Interviewer: The target is PatD, a cyanobacterial heterocyst frequency control protein, with this sequence: MLPKSHFPLLSDWLNLLVEFQKIFTSNSDDIDQIFSQWRKIQNYLQTEIMTFEENNIDISAFPQWQSWQRETHRYWKLINTELLFWKSSVSPSTKQKRKESVLQHLQGMIQLTIKNQ

The starting binder is an antibody Fv: VH: EVQLQESGPSLVKPSQTLSLTCSVTGDSVTSGRWSWIRKFPGNKLEYMGYIHNAGFANYHPSLKSRISITRDTSKNQYYLQLNSVTTEDTATYYCARNYGEYWGQGTSVTVSS VL: DIVLTQSPATLSVTPGDSVSLSCRASQSARGGLHWYQQKSHESPRLLIKYADERVSGIPSRFSGSGSGTDFTLSINSVETEDFGMYFCQQLLRSPYTFGGGTKLEIK

Predicted structure:
């Protein structure tokens, strides 16, 4: 069971992820906009998600929340690495493959968020 | 105790920008979420959006093209800008802690020629 | 968007009556629903957070219940100070929409 105060926290997180998905899908030429949105996601993860247990809930009572935190952080790290590889790619076919991999893992993180709503 | 107070014009002409200020005491605008909510004639409430302590804002989709919520941490204030107003933006505007935990007194804004 | 439908639109009662106000969501809001009171010429006041958690300082005659799509605010033995507007708000998913309100008035 998740604490009730998590509802708006997850809603805000989902909105950040969906907005990034929209930006990355529709305008891959705007590197500054893409990474500006990604930095907001990183900041939210660190200030709201990863510290939530310490500030708001008893960790021992919410093992599903702990598992979700770890898996969400793992997704973030994977996507972060893939975004950097995508940014540095010069071959159009490699760049497209890396874009598709980012989008696949981003969709996984979105579904993980929805599942815990 | 957290207190919020709206200030700004009570009359705005159509097509102009509505600019409102929320002054906060008893808490920091860098802590949590700070929202704007409006009440139309006829008692309809609309959640307009908020600014988060991480520096991002979320807006109601119907307002996203013309709304901006910003803050000034040195004055402990946050702001609403609503561009291109019409008579349909006539409402009482409230600032609120989080999603409505604490509300300001509200400020009546009329959009009229 | 999650649409909240409050019923009845108006509820006329005599002080001392016990009443229930309904808020129905167009899709599950789970437990993410707040209840507000707004009296004439006042700002809204949060009564109940997250469906059933009464805010400190709110009289015990106010209680909330429900989960999913059907939520109820109950007022046990209405007092004259309770007349006014009551709104629900969902906090599961942005935009955090409000219901249309129920007016509680003296009969």
């Amino acid at each position: 069971m998740l604490p009730k105060s998590h509802f708006p926290l997850l809603s805000d997180w989902l909105n950040l992820l969906v907005e990034f998905q929209k930006i990355f899908t529709s305008n891959s030429d705007d590197i500054d906009q893409i990474f500006s949105q990604w930095r907001k996601i990183q900041n939210y993860l660190q200030t709201e998600i990863m510290t939530f247990e310490e500030n708001n809930i008893d960790i021992s009572a919410f093992p599903q929340w702990q598992s979700w935190q770890r898996e969400t952080h793992r997704y973030w790290k994977l996507i972060n690495t893939e975004l950097l590889f995508w940014k540095s790619s010069v071959s159009p076919s490699t760049k497209q493959k890396r874009k598709e991999s980012v989008l696949q893992h981003l969709q996984g993180m979105i579904q993980l968020t929805i599942k815990n709503q | 105790e957290v207190q919020l107070q709206e200030s700004g014009p009570s009359l705005v002409k159509p097509s102009q920008t509505l600019s409102l200020t929320c002054s906060v005491t008893g808490d920091s605008v860098t802590s949590g979420r700070w929202s704007w909510i409006r009440k139309f004639p006829g008692n309809k409430l609309e959640y307009m959006g908020y600014i988060h302590n991480a520096g991002f804002a979320n807006y109601h989709p119907s307002l996203k093209s013309r709304i901006s919520i910003t803050r000034d941490t040195s004055k402990n204030q946050y702001y609403l800008q609503l561009n291109s107003v019409t008579t349909e933006d006539t409402a009482t505007y409230y600032c609120a802690r989080n999603y409505g935990e604490y509300w300001g007194q509200g400020t009546s804004v009329t959009v009229s020629s | 968007d999650i649409v909240l439908t409050q019923s009845p639109a108006t509820l006329s009662v005599t002080p001392g009556d016990s009443v229930s106000l309904s808020c129905r969501a167009s899709q599950s809001a789970r437990g993410g629903l707040h209840w507000y009171q707004q009296k004439s010429h006042e700002s809204p006041r949060l009564l109940i957070k997250y469906a059933d958690e009464r805010v400190s300082g709110i009289p015990s005659r106010f209680s909330g219940s429900g989960s999913g799509t059907d939520f109820t605010l109950s007022i046990n033995s209405v007092e004259t100070e309770d007349f006014g507007m009551y709104f629900c708000q969902q906090l599961l998913r942005s935009p955090y929409t409000f219901g249309g309100g129920t007016k509680l008035e003296i009969k």

What is the site like?

Designer: It is mostly helical, spanning K4 to N15 and K40 to E48, with loop residues such as Q117 alongside. Numbering is sequential along each chain. Binder residues are marked heavy or light, and the rest are the target's. All structures and binding changes here are computed, not measured in a lab.

Interviewer: Is predicted binding enhanced by light L91->Y and R93->L, in CDR-L3?

Designer: No, diminished. These add an aromatic ring and remove a charge, but neither this design nor the start has a reliable pose, so contacts cannot explain it. The start remains the working design.

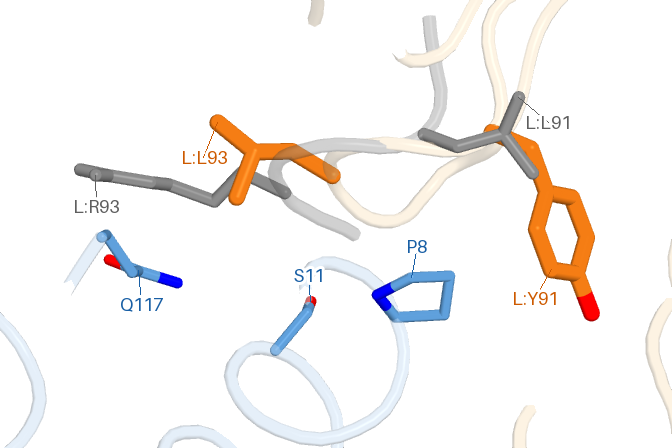
Light L91->Y and R93->L near target P8, S11 and Q117, with old side chains gray, new ones orange and target residues blue. Throughout, dashed lines are the polar contacts of just the one model drawn; the description keeps to bonds found in a majority of the models.

Interviewer: Do heavy N53->R and N58->T, in CDR-H2, with light Y96->F, in CDR-L3, improve affinity?

Designer: Yes, predicted affinity improves, and this becomes the working design. A defined pose appears. Heavy R53 forms a salt bridge with E48 and hydrogen bonds to it and the T47 backbone. Light F96 rests against P8 and S11, while heavy T58 grazes D12. Pairing opposite charges and covering proline with a ring both plausibly help, though no substitution is isolated.

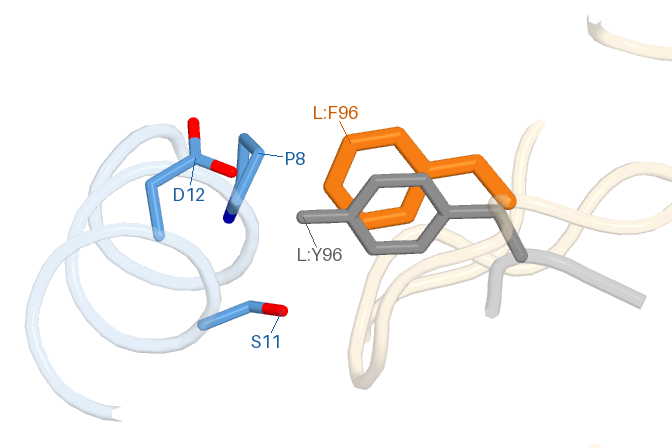
Light Y96->F near target P8, S11 and D12.

Interviewer: Describe the change in predicted affinity from heavy H52->K and F56->L, in CDR-H2.

Designer: It falls sharply, and the pose becomes uncertain. Heavy H52 lay against D12 and Y44, and heavy F56 against L16, K40 and Y44. Flat rings may fit around that tyrosine better than lysine and leucine do.

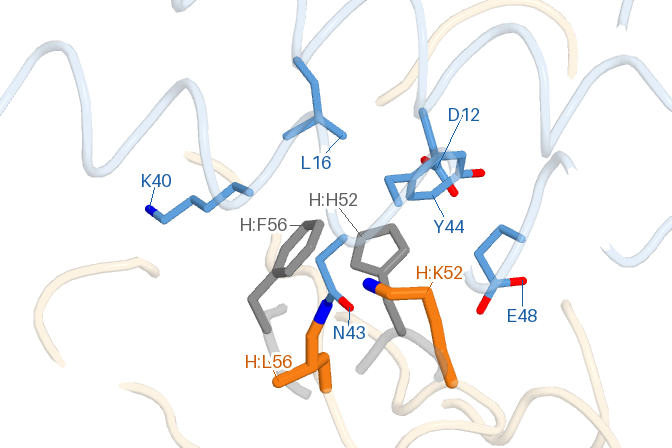
Heavy H52->K and F56->L near target D12, L16, K40 and Y44.

Interviewer: Is binding enhanced by light E53->L, in CDR-L2, with light L91->T, R93->T and F96->Y?

Designer: No, it is predicted to be greatly diminished, with no dependable pose. Leucine cannot keep light E53's salt bridge to K4. The others disturb light R93's hydrogen bond to Q117 and put hydroxyls where light L91 and F96 covered P8. Any of these could contribute.

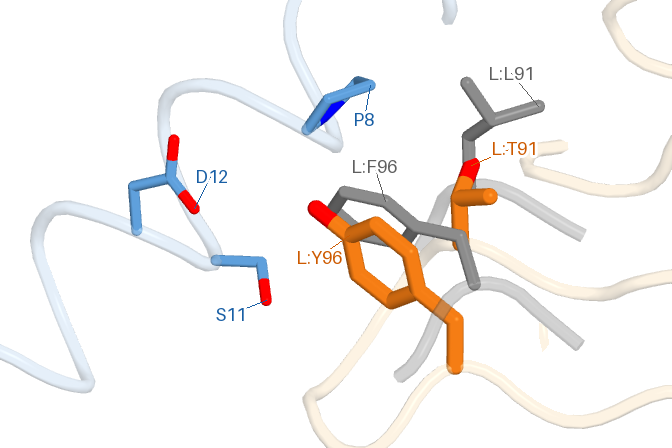
Light F96->Y and L91->T near target P8, S11 and D12.

Interviewer: Tell me whether heavy R33->Y, in CDR-H1, heavy H52->S and R53->S, and light R30->K, in CDR-L1, improve affinity.

Designer: No, predicted affinity drops, and the placement is unresolved. Both heavy arginines formed salt bridges with E48, which neutral replacements cannot do, a likely cost. Heavy position 52 also loses its ring, while light K30 keeps the charge of an arginine that touched F7 and Q117.

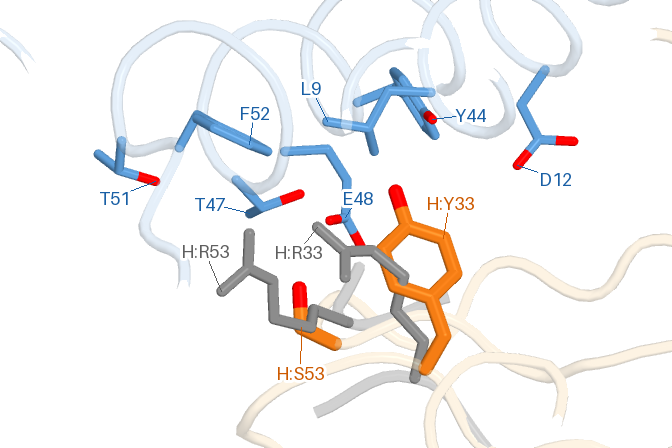
Heavy R53->S and R33->Y, laid onto the working design's pose, near target Y44, T47 and E48.

Interviewer: How does predicted affinity respond to heavy Y50->D, in CDR-H2, with light R93->Y and F96->I?

Designer: It falls steeply, leaving no trustworthy pose. Heavy Y50 hydrogen bonded to D12, and an aspartate there may repel that acid. The light substitutions also remove the arginine bonded to Q117 and the ring against P8.

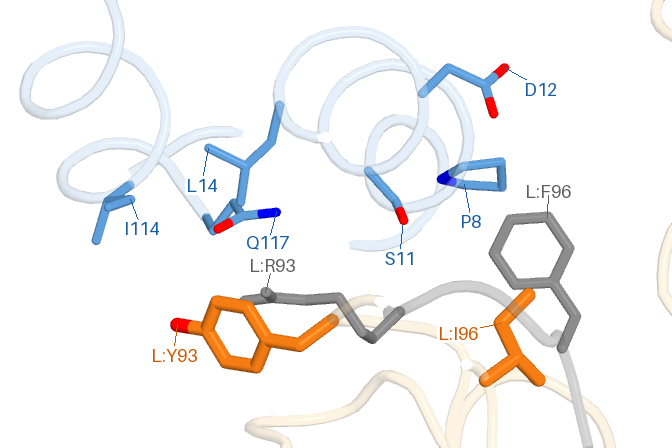
Light R93->Y and F96->I near target P8, S11 and Q117.

Interviewer: Is binding enhanced by heavy R33->Y, R53->S and F56->I with light R30->K?

Designer: No, modelled binding is much diminished, and the pose is again unclear. Keeping heavy H52 is not enough when E48 loses its arginine partners and the ring beside K40 and Y44 goes too.

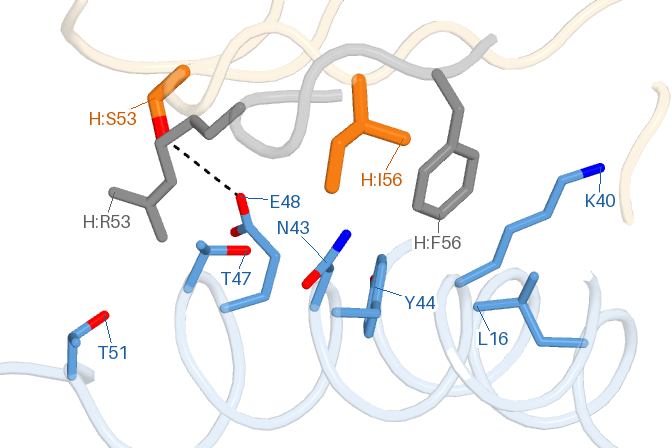
Heavy R53->S and F56->I near target K40, Y44, T47 and E48.

Interviewer: Do heavy Y99->S, in CDR-H3, and light L92->F and F96->W, in CDR-L3, improve affinity?

Designer: No, predicted affinity drops, although the pose survives. Light F92 keeps leucine's contact with F7 and adds Q117, and light W96 still meets P8 while hydrogen bonding to S11. But heavy S99 loses tyrosine's contact with P8, and heavy R33 trades its E48 salt bridge for one with D12. Those losses may outweigh the gains.

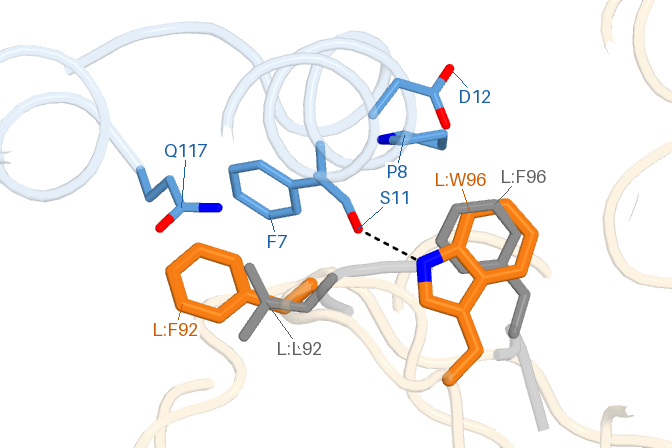
Light L92->F and F96->W near target F7, P8, S11 and Q117.

Interviewer: Describe the predicted effect of heavy R53->S with light G31->S, in CDR-L1.

Designer: Predicted affinity falls a long way, with no settled pose. Light G31 only brushed F7, whereas heavy R53 engaged T47 and E48. Losing that arginine is the likelier cause, though the glycine could matter for loop shape.

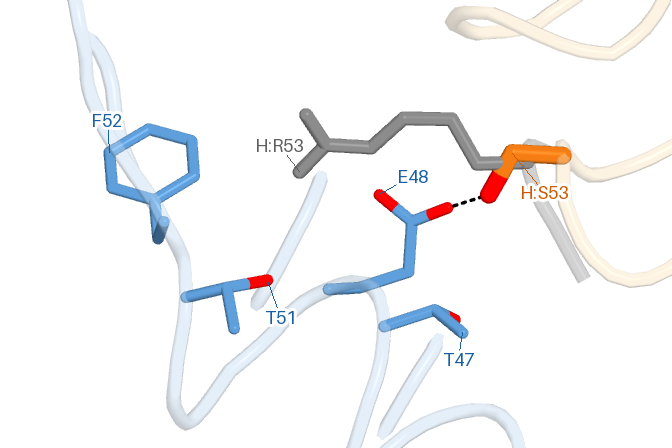
Heavy R53->S near target T47 and E48.

Interviewer: Is binding enhanced by heavy H52->S and A54->G, in CDR-H2, with light G31->S and L92->F?

Designer: No, it is essentially unaltered in the prediction, so the working design stays. Heavy S52 meets E48 instead of D12 and Y44, and heavy G54 only skims the helix where alanine touched N43. Light S31 grazes K4 and F7, and light F92 adds Q117. Gains and losses may cancel.

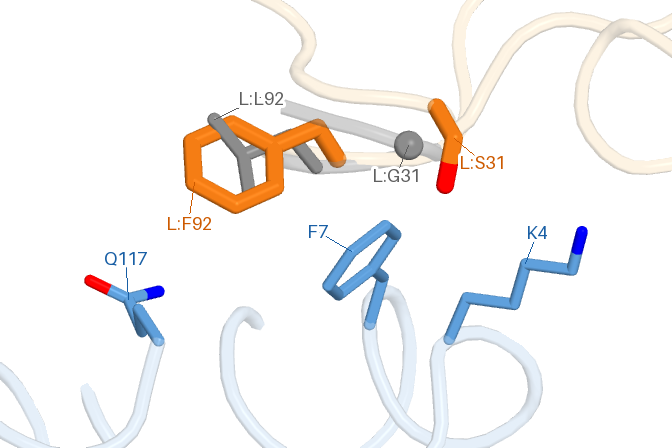
Light L92->F and G31->S near target K4, F7 and Q117.

Interviewer: Does affinity improve with just heavy A54->G and light L92->F?

Designer: Yes, predicted affinity improves greatly, making this the working design. Heavy G54 now hydrogen bonds through its backbone to N43 and T47, perhaps because losing the methyl lets the loop settle closer. Light F92 spans F7 and Q117, where leucine reached only F7. The pair shares the credit. The previous design differs only by serines at heavy 52 and light 31, so one or both apparently erase the gain.

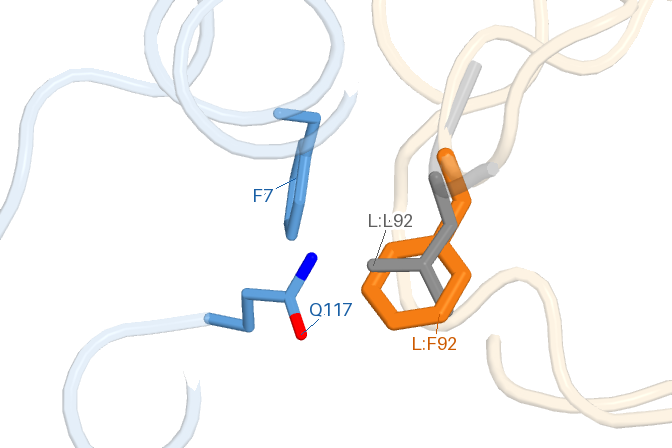
Light L92->F near target F7 and Q117.

Interviewer: What happens to predicted affinity with heavy R33->K and G54->S plus light G31->R and F92->Y?

Designer: It falls heavily, and the pose becomes unreliable. Heavy R33 formed salt bridges with E48 and E54, which lysine's smaller charged group may not manage. Replacing the glycines could crowd N43 and F7, and tyrosine adds a hydroxyl near F7 and Q117. The effects cannot be separated.

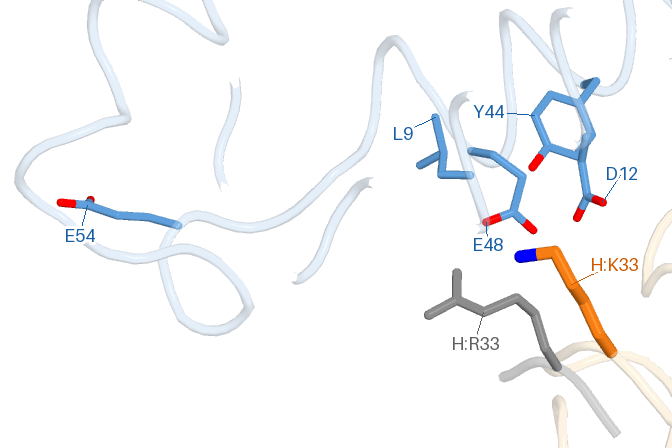
Heavy R33->K near target D12, Y44, E48 and E54.

Interviewer: Is binding enhanced by heavy R33->V, Y50->F and F56->E with light G31->K?

Designer: No, predicted binding is greatly diminished, though a pose remains. Heavy V33 loses steady contact with the target, salt bridges included. Heavy F50 still touches D12 but lacks the hydroxyl to bond with it. Heavy E56 keeps K40, without a salt bridge, and loses N43. Light K31 reaches K4, another positive residue. The lost polar pairings probably matter.

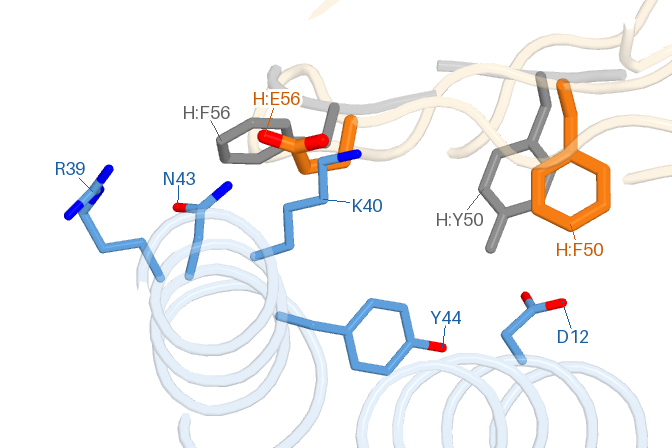
Heavy F56->E and Y50->F near target D12, K40 and N43.

Interviewer: Tell me whether light R30->K, R93->K and S94->D, with light Y50->W in CDR-L2, improve affinity.

Designer: Yes, predicted affinity improves, and all are carried into the working design. Light W50 covers K4, S5 and F7 as tyrosine did, and its larger ring also reaches P8, a plausible source of the gain. Light K30 keeps the contact with F7 and the bond to Q117's backbone, and light K93 grazes S11 as before. Light D94 retains a backbone bond to S11 but puts a like charge beside D12, so it may merely be tolerated.

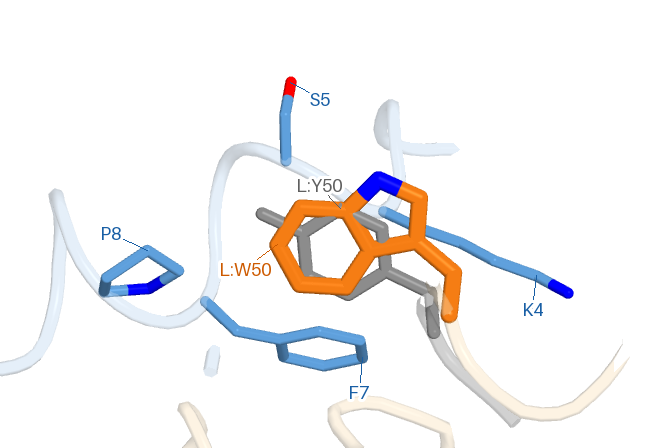
Light Y50->W near target K4, S5, F7 and P8.

Interviewer: Describe the predicted change from heavy T58->I with light G31->F, L91->Q and D94->F.

Designer: Predicted affinity falls sharply, and no clear pose remains. Heavy T58 and light G31 made only glancing contacts. Removing light D94's charge beside D12 looks sensible, but the new rings may be too bulky, and glutamine makes light L91's greasy contact with P8 polar.

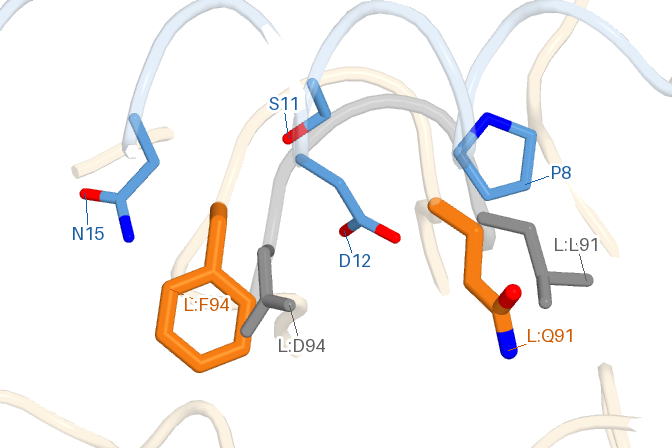
Light D94->F and L91->Q near target P8, S11 and D12.

Interviewer: Is binding enhanced by heavy Y99->R with light D52->Y, in CDR-L2?

Designer: No, it is expected to be much diminished, and the placement is uncertain. Heavy Y99 lay against P8, which offers arginine no charge to pair with, and tyrosine cannot keep light D52's salt bridge to K4. Either could be responsible.

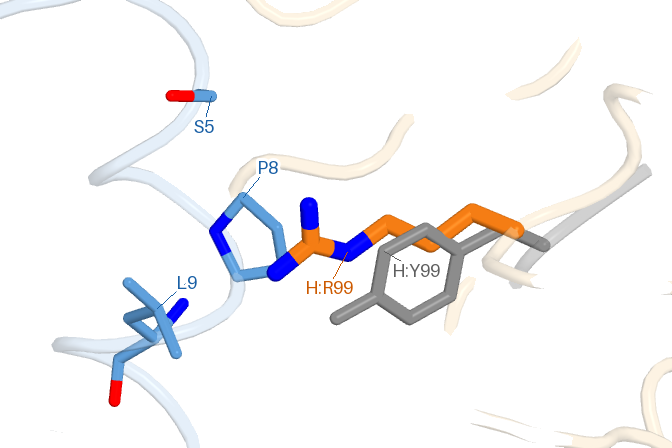
Heavy Y99->R, laid onto the working design's pose, near target S5, P8 and L9.

Interviewer: Do heavy H52->Q and R53->K with light L91->S improve affinity?

Designer: No, predicted affinity drops steeply, though the pose holds. Heavy Q52 keeps Y44 and E48. Heavy K53 hydrogen bonds to T47 and E48 but forms no salt bridge, and heavy R33 loses its own to E48. Heavy G54's bond to N43 goes, and light S91 only skims P8. Charge alone seems insufficient beside E48.

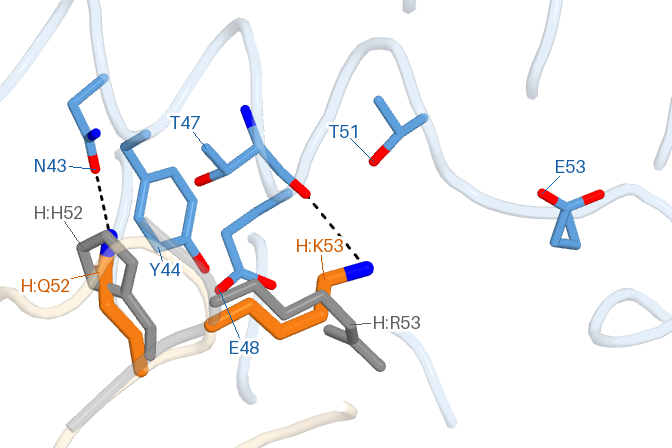
Heavy R53->K and H52->Q near target Y44, T47 and E48.

Interviewer: Which design is best overall?

Designer: The one carrying heavy N53->R, A54->G and N58->T with light R30->K, Y50->W, L92->F, R93->K, S94->D and Y96->F. Its predicted binding is far better than the start's, and its modelled interface is confident: VH: EVQLQESGPSLVKPSQTLSLTCSVTGDSVTSGRWSWIRKFPGNKLEYMGYIHRGGFATYHPSLKSRISITRDTSKNQYYLQLNSVTTEDTATYYCARNYGEYWGQGTSVTVSS VL: DIVLTQSPATLSVTPGDSVSLSCRASQSAKGGLHWYQQKSHESPRLLIKWADERVSGIPSRFSGSGSGTDFTLSINSVETEDFGMYFCQQLFKDPFTFGGGTKLEIK

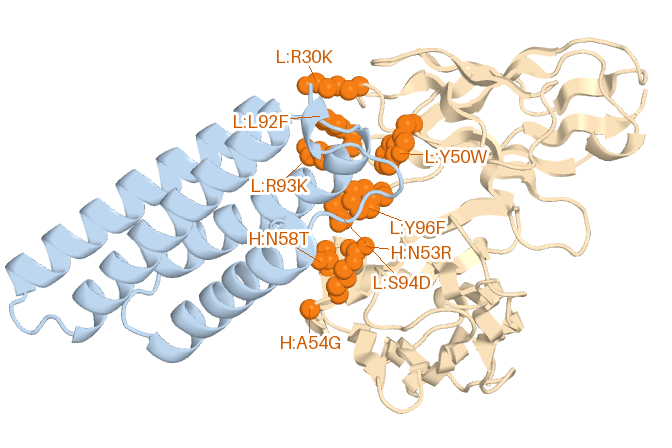
The final complex, with the target pale blue, the binder pale orange and side chains that differ from the start as orange spheres.

Interviewer: What does this target want from a binder?

Designer: The predictions favor arginines at heavy 33 and 53 to pair with E48, and an acid at light 52 for K4. They favor heavy Y50's hydroxyl at D12, heavy H52 against Y44, heavy F56 against K40 and N43, and glycine at heavy 54 for backbone bonds to N43 and T47. Around F7 and P8 they favor rings and greasy side chains: light W50, L91, F92 and F96, and heavy Y99. Light K30 bonds to Q117's backbone.

They disfavor replacing the heavy arginines, even with lysine, putting small polar residues against P8, and adding bulk at light G31. Because substitutions came in groups, the overall pattern is firmer than the case for any single position.